Researcher: The target is the YceD family protein from Paeniroseomonas aquatica, possibly a single domain of it: MPPELTLPEFHRPVPLGTVGQAGRRLALEATPEECAALAGRLGILDLASLTASLQLLPEEGGSVRVEGRLVARLTQACVVSLDPVGQAVDEEIAFRLLPPGREPQDGPDDIDEIESPDGIADLGEALAELLALALDPYPRAPAAELPAEAGGAVTGGFAALAALRRKG

The starting nanobody, numbered sequentially along its chain, is: QVKLEESGGGLVQAGGSLRLSCAASGSIDGLATIGWFRQAPGKEREFVADIFIRSGNPYYADSVKGRFTIYRDNYKNTVYLQMNSLKPEDTAVYYCNAQPLDGDDDYWGQGTQVTVSS

Computed backbone of the complex, before any changes:
């Protein structure tokens, strides 16, 4: 039985009520254990780091606007060779946390809206989902190209067969 | 568990430069960031810049972007804030701040005064 059945891998609950009128600066970083669990969840070879620098800004009506920067370094398996492919994610992000009982709307400001049951938002889970969307769907290692051996030669397949037999 | 000590504050003319230092004593392994906030008289404390310990990624408030640079000494638990093109509006007490990984309360230094005269 996983004790974390009710908790996500990167759990950072933030009660909306703790965001004062001046706002709140929040720096989040996944621990090595959380990175390992997220790598498993995301189906990637390694998550070396995941950080976010966030500004939480209160809005009229009880919602909280979150703006910031999501940065990650990770390794995916090449879709061709399964060799490791390094990737860096560095994206500006913005979304709105809604108070209890308010449903998301697709408005003209284009900001994603997230419900906060019981007035608590899990920003770690939100960041994990944003990272999942940022992953390269078709990672390719440069070494996945045809080897420098003879062009179009079947002998290149011989080396690939040996690699497949050793594939863990 | 972590103690933060600032230094490098002082009086400087507008357009000048200062470098602040924040020395962290104790283990920084449990920290996400070390950085700087400032508080001018009659105003709320505001974020200036910080740097993530492991990745080295810096982040800046819009008001200082392009003028201030935060960086870390690779051999010491010391974070520096290079402040260039200083303006009278930068006058404040500058506090070193560290945010723990586990969401516990931040650590704060005692503050160092920066005064920018016209």
């Amino acid at each position: 039985m996983p004790p974390e059945l009710t908790l996500p891998e990167f759990h950072r609950p933030v009660p909306l009520g703790t965001v004062g009128q001046a706002g709140r600066r929040l720096a989040l970083e996944a621990t090595p254990e959380e990175c390992a669990a997220l790598a498993g969840r995301l189906g990637i070879l390694d998550l070396a780091s995941l950080t976010a620098s966030l500004q939480l800004l209160p809005e009229e009506g009880g919602s909280v606007r979150v703006e910031g920067r999501l940065v990650a370094r990770l390794t995916q398996a090449c879709v061709v060779s399964l060799d490791p492919v390094g990737q860096a994610v560095d994206e500006e992000i913005a979304f709105r946390l809604l108070p209890p009982g308010r449903e998301p709307q697709d408005g003209p400001d284009d900001i994603d809206e997230i419900e906060s049951p019981d007035g608590i938002a899990d920003l770690g889970e939100a960041l994990a989902e944003l990272l999942a969307l940022a992953l390269d769907p078709y990672p390719r290692a440069p070494a996945a190209e045809l080897p420098a051996e003879a062009g179009g030669a079947v002998t290149g397949g011989f080396a690939a067969l040996a690699a497949l037999r050793r594939k863990g | 568990q972590v103690k933060l000590e600032e230094s490098g504050g002082g009086l400087v003319q507008a357009g000048g430069s200062l470098r602040l230092s924040c020395a962290a004593s104790g283990s920084i392994d449990g920290l996400a960031t070390i950085g700087w906030f400032r508080q001018a008289p009659g105003k709320e404390r505001e974020f200036v810049a910080d740097i993530f310990i492991r990745s080295g990624n810096p982040y800046y408030a819009d008001s200082v972007k392009g003028r201030f640079t935060i960086y870390r000494d690779n051999y010491k638990n010391t974070v520096y804030l290079q402040m260039n093109s200083l303006k009278p509006e930068d006058t404040a007490v500058y506090y070193c701040n560290a945010q723990p990984l586990d969401g516990d309360d931040d650590y704060w230094g005692q503050g160092t005064q920066v005064t920018v005269s016209s």

Modeller: All structures and binding effects here are computed, not measured in a laboratory.

Researcher: What do D50E, F52Q and S55G do to the binder's CDR2?

Modeller: This mutant ranks far worse, with no reliable pose. In the starting design, our template, D50 forms a salt bridge with target R25, F52 rests on target A27, E29 and T51, and S55 grazes T51. Lengthening the acid or replacing the ring with a polar amide could each be responsible.

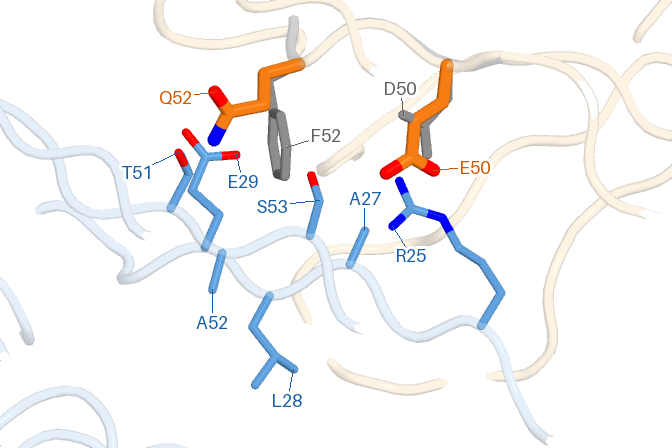
Binder edits F52Q and D50E near target R25, A27, E29 and T51, with old side chains gray, new ones orange and target residues blue. The close-ups each come from a single predicted structure, whose polar contacts are dashed; a bond that most other predictions lack is treated as absent in the text.

Researcher: What about L31F and T33V in CDR1, with N57R in CDR2?

Modeller: Predicted binding is greatly reduced, and no dependable pose emerges. The original residues only brush the target: L31 at E29, T33 at A27, and N57 at T51 and V71. Such light contacts don't explain the loss.

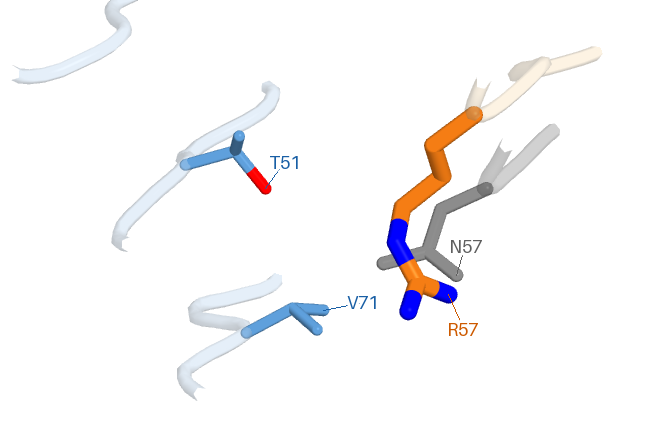
Binder edit N57R beside target T51 and V71.

Researcher: And P58K in CDR2, with D104Y and D105E in CDR3?

Modeller: That mutant is superior by the score and becomes the template. P58 skimmed target R69, and none of the new side chains holds a steady contact, but binder N57 gains a hydrogen bond to target T51. The benefit may be indirect, perhaps from freeing CDR2 of a rigid proline.

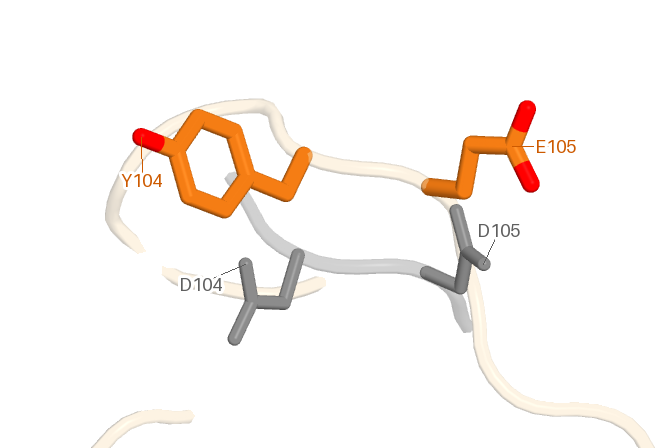
Binder edits D104Y and D105E, with no target residue near enough to draw.

Researcher: How do Y59W in CDR2 and Q99L in CDR3 fare?

Modeller: Predicted binding is about unchanged, so the template stays. Tryptophan covers target S53 and R69 as tyrosine did. Leucine gives up Q99's hydrogen bond to the target's A27 backbone but lies against R25, L26 and A27. Binder D50 trades its salt bridge for a hydrogen bond to target S53, and binder F47 leaves R25. Gains and losses seem to cancel.

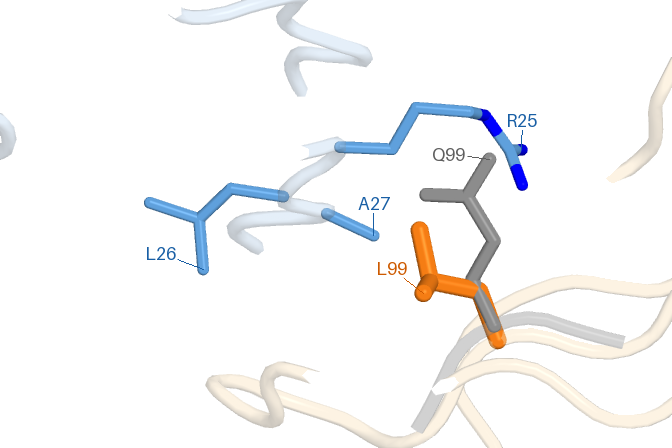
Binder edit Q99L beside target R25, L26 and A27.

Researcher: What happens with F52P and Y59F?

Modeller: The calculation strongly disfavors them and finds no convincing pose. Y59F removes only a hydroxyl from the ring over target S53 and R69. Proline removes the ring covering target A27, E29 and T51 and constrains the backbone, making it the likelier cause.

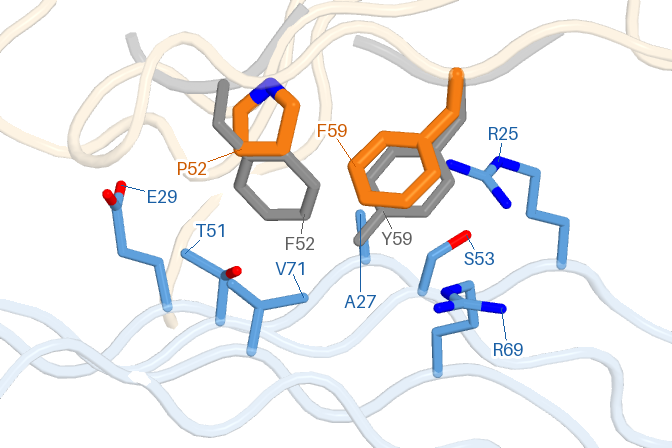
Binder edits Y59F and F52P near target A27, E29, T51, S53 and R69.

Researcher: And F52G, S55A and Y59W together?

Modeller: They rank far worse, again without a trustworthy pose. W59 appeared in a tolerated mutant, and S55 only grazed target E29 and T51, so suspicion falls on glycine, which leaves nothing to fill F52's place.

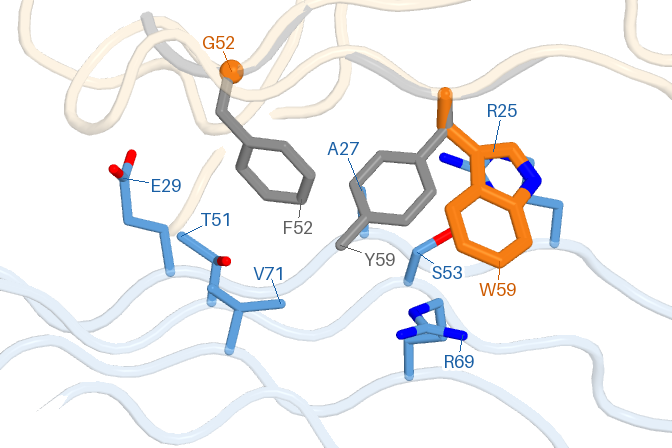
Binder edits Y59W and F52G near target A27, E29, T51, S53 and R69.

Researcher: What about A32V, N57V and L101Q, one in each CDR?

Modeller: They are predicted to be tolerated, without gain, and aren't kept. V32 touches the target as lightly as alanine did. V57 replaces the hydrogen bond to target T51 with packing, while Q101 loses leucine's backbone hydrogen bond to target R12 and its contact with E29. New hydrogen bonds from binder S55 to E29 and binder Y59 to T51 may compensate.

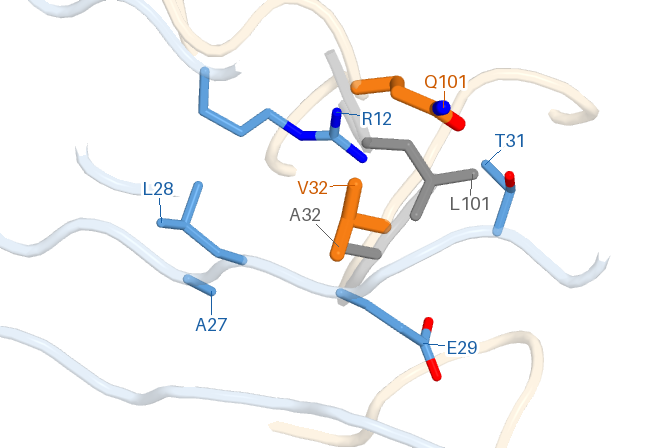
Binder edits L101Q and A32V near target R12, A27, L28, E29 and T31.

Researcher: How does a mutant with D50N and N57Y compare?

Modeller: It is far inferior by the score. Neutral N50 cannot form the salt bridge and hardly reaches target R25. Bulky Y57 leans on target V71, giving up the hydrogen bond to T51. Each of those polar contacts was lost before without cost, so losing both, or accommodating the ring, may be the problem.

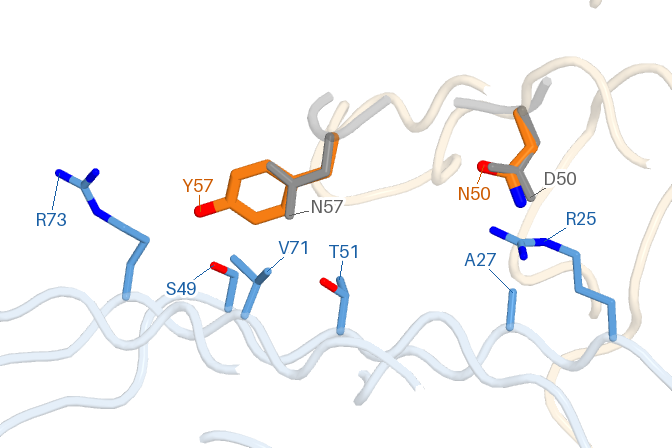
Binder edits N57Y and D50N near target R25, T51 and V71.

Researcher: What do A32T in CDR1 and G103V in CDR3 do?

Modeller: Predicted binding is improved, and this becomes the template. Both original residues made only glancing contact. Now T32 sits against target A27 and L28, while V103 packs against target R12 and L26 and forms a backbone hydrogen bond with R24. Small branched side chains plausibly fill gaps along this target strand.

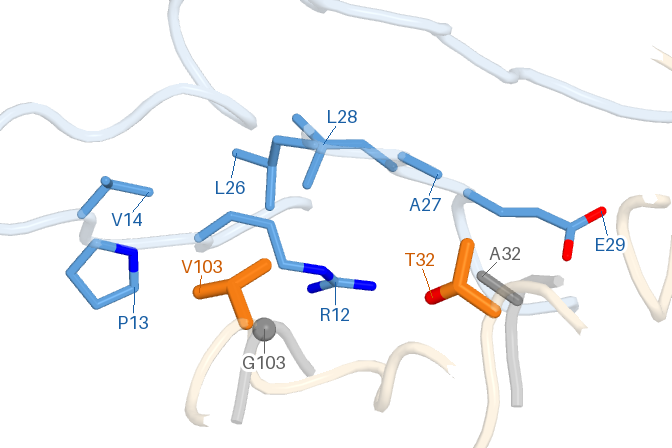
Binder edits G103V and A32T near target R12, L26, A27 and L28.

Researcher: And Y59S, with P100S and L101Q in CDR3?

Modeller: The calculation favors them, so all three join the template. S59 replaces ring packing on target S53 and R69 with a hydrogen bond to S53. Neither S100 nor Q101 holds a steady contact, and L101's bond to target R12 goes. However, binder Y104 now reaches target V14, and binder D106 forms a salt bridge with target R24. Removing the proline may let CDR3 resettle, although binder T32, Q99 and V103 lose some packing.

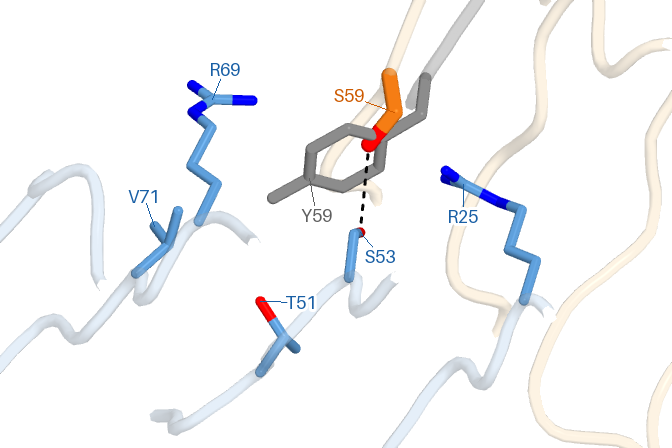
Binder edit Y59S near target S53 and R69.

Researcher: What about F52G, R54K and K58R?

Modeller: They are predicted to be very damaging, leaving no credible pose. In the template, R54 hydrogen-bonds to the target's A30 backbone and lies against its P32, while K58 has a backbone hydrogen bond with target R69. Both swaps preserve charge, so losing F52's ring is again the leading suspect.

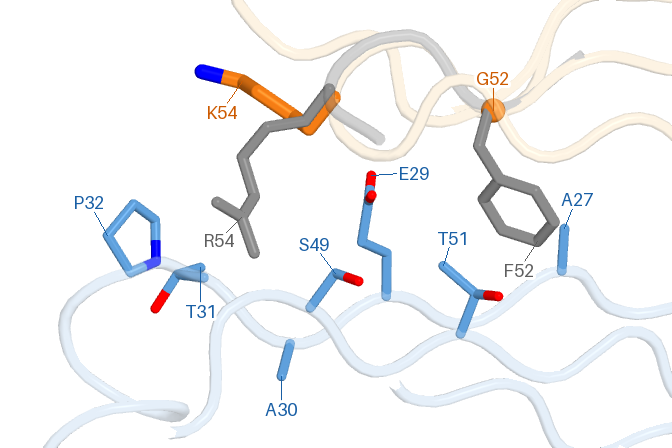
Binder edits F52G and R54K near target A27, E29, A30, P32 and T51.

Researcher: How do R54D and D106E fare?

Modeller: They rank far worse, and the pose shifts. D54 loses arginine's hold on target A30 and P32, E106 loses the salt bridge to target R24, and binder S55 lets go of target E29. An acid at 54 may be repelled by E29, while the longer acid at 106 may fit poorly.

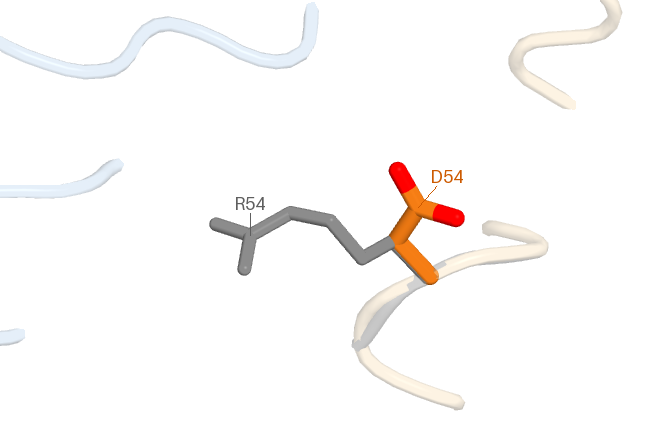
Binder edit R54D, with no target residue near enough to draw.

Researcher: What happens with T32V, S59Y and V103G?

Modeller: The mutant is inferior by the score. V32 only brushes target A27, where threonine packed, and G103 grazes target R24, where valine had no steady contact. Y59 hydrogen-bonds to target T51 and spreads over A52, S53, R69 and V71, and binder R54 gains a salt bridge with target E29. These richer contacts don't explain the decline.

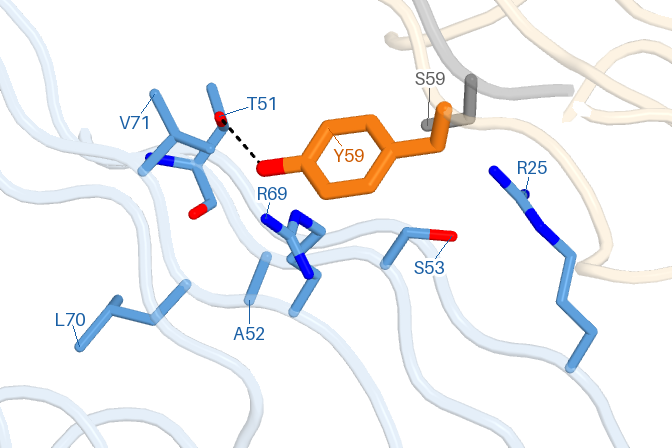
Binder edit S59Y near target T51, A52, S53, R69 and V71.

Researcher: And F52L, I53L and Q99N?

Modeller: Predicted binding is sharply reduced. L52 keeps phenylalanine's three target partners, and L53 loses only a faint touch on target E29. The shorter N99 loses glutamine's hydrogen bonds to the target backbone at R25 and A27, while binder T32 and Y104 also lose their packing. Lost reach at 99 is plausible, though leucine may also replace the ring poorly.

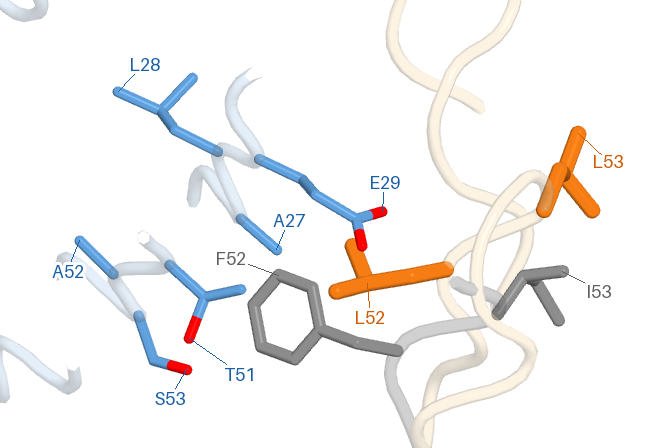
Binder edits F52L and I53L near target A27, E29 and T51.

Researcher: What about R54V, S59T and V103L?

Modeller: That mutant ranks worse. V54 still touches target P32 and exchanges the A30 hydrogen bond for a backbone bond with E29. T59 retains the bond to target S53. L103 gains contact with target R12, R24, L26 and L28, but binder Y104 leaves target V14, perhaps offsetting that gain.

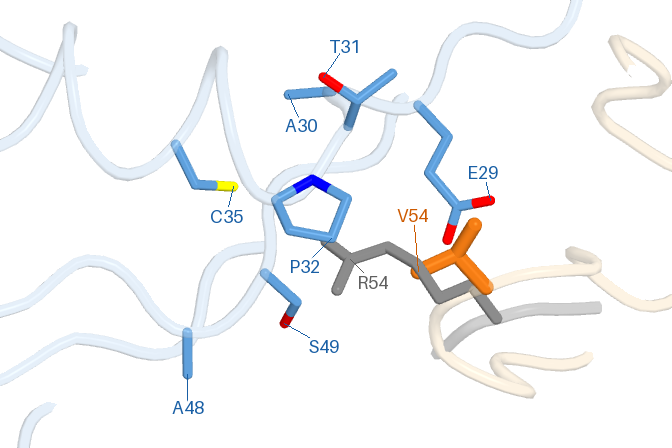
Binder edit R54V near target E29, A30 and P32.

Researcher: Which design is best overall?

Modeller: The template carrying A32T, P58K, Y59S, P100S, L101Q, G103V, D104Y, D105E and D106 unchanged ranks far better than the start, with a confidently predicted interface: QVKLEESGGGLVQAGGSLRLSCAASGSIDGLTTIGWFRQAPGKEREFVADIFIRSGNKSYADSVKGRFTIYRDNYKNTVYLQMNSLKPEDTAVYYCNAQSQDVYEDYWGQGTQVTVSS

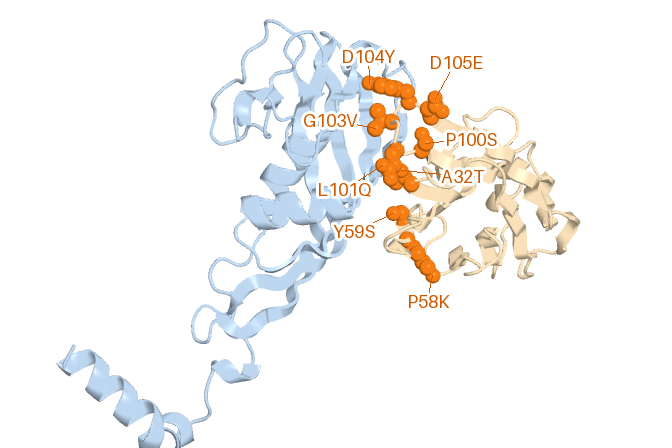
The final complex, with the target pale blue, the binder pale orange and side chains differing from the start as orange spheres.

Researcher: What does this target want from a binder?

Modeller: The predictions favor covering the target's R24 to E29 strand and neighboring T51 and S53. On the binder, that means phenylalanine at 52 over target A27, E29 and T51, aspartates at 50 and 106 facing target R25 and R24, and glutamine at 99 reaching the strand's backbone, though leucine was tolerated in one combination. Binder R54 holds target A30 and P32, while small polar S55, N57 and S59 hydrogen-bond to target E29, T51 and S53. Binder T32 and T33 on target A27, F47 on R25 and Y104 on V14 add packing.

The calculations argue against replacing the binder's F52 or D50, putting an acid at 54, bulky residues at 57, or a shorter amide at 99. Since edits always came in groups, these individual preferences remain inferences.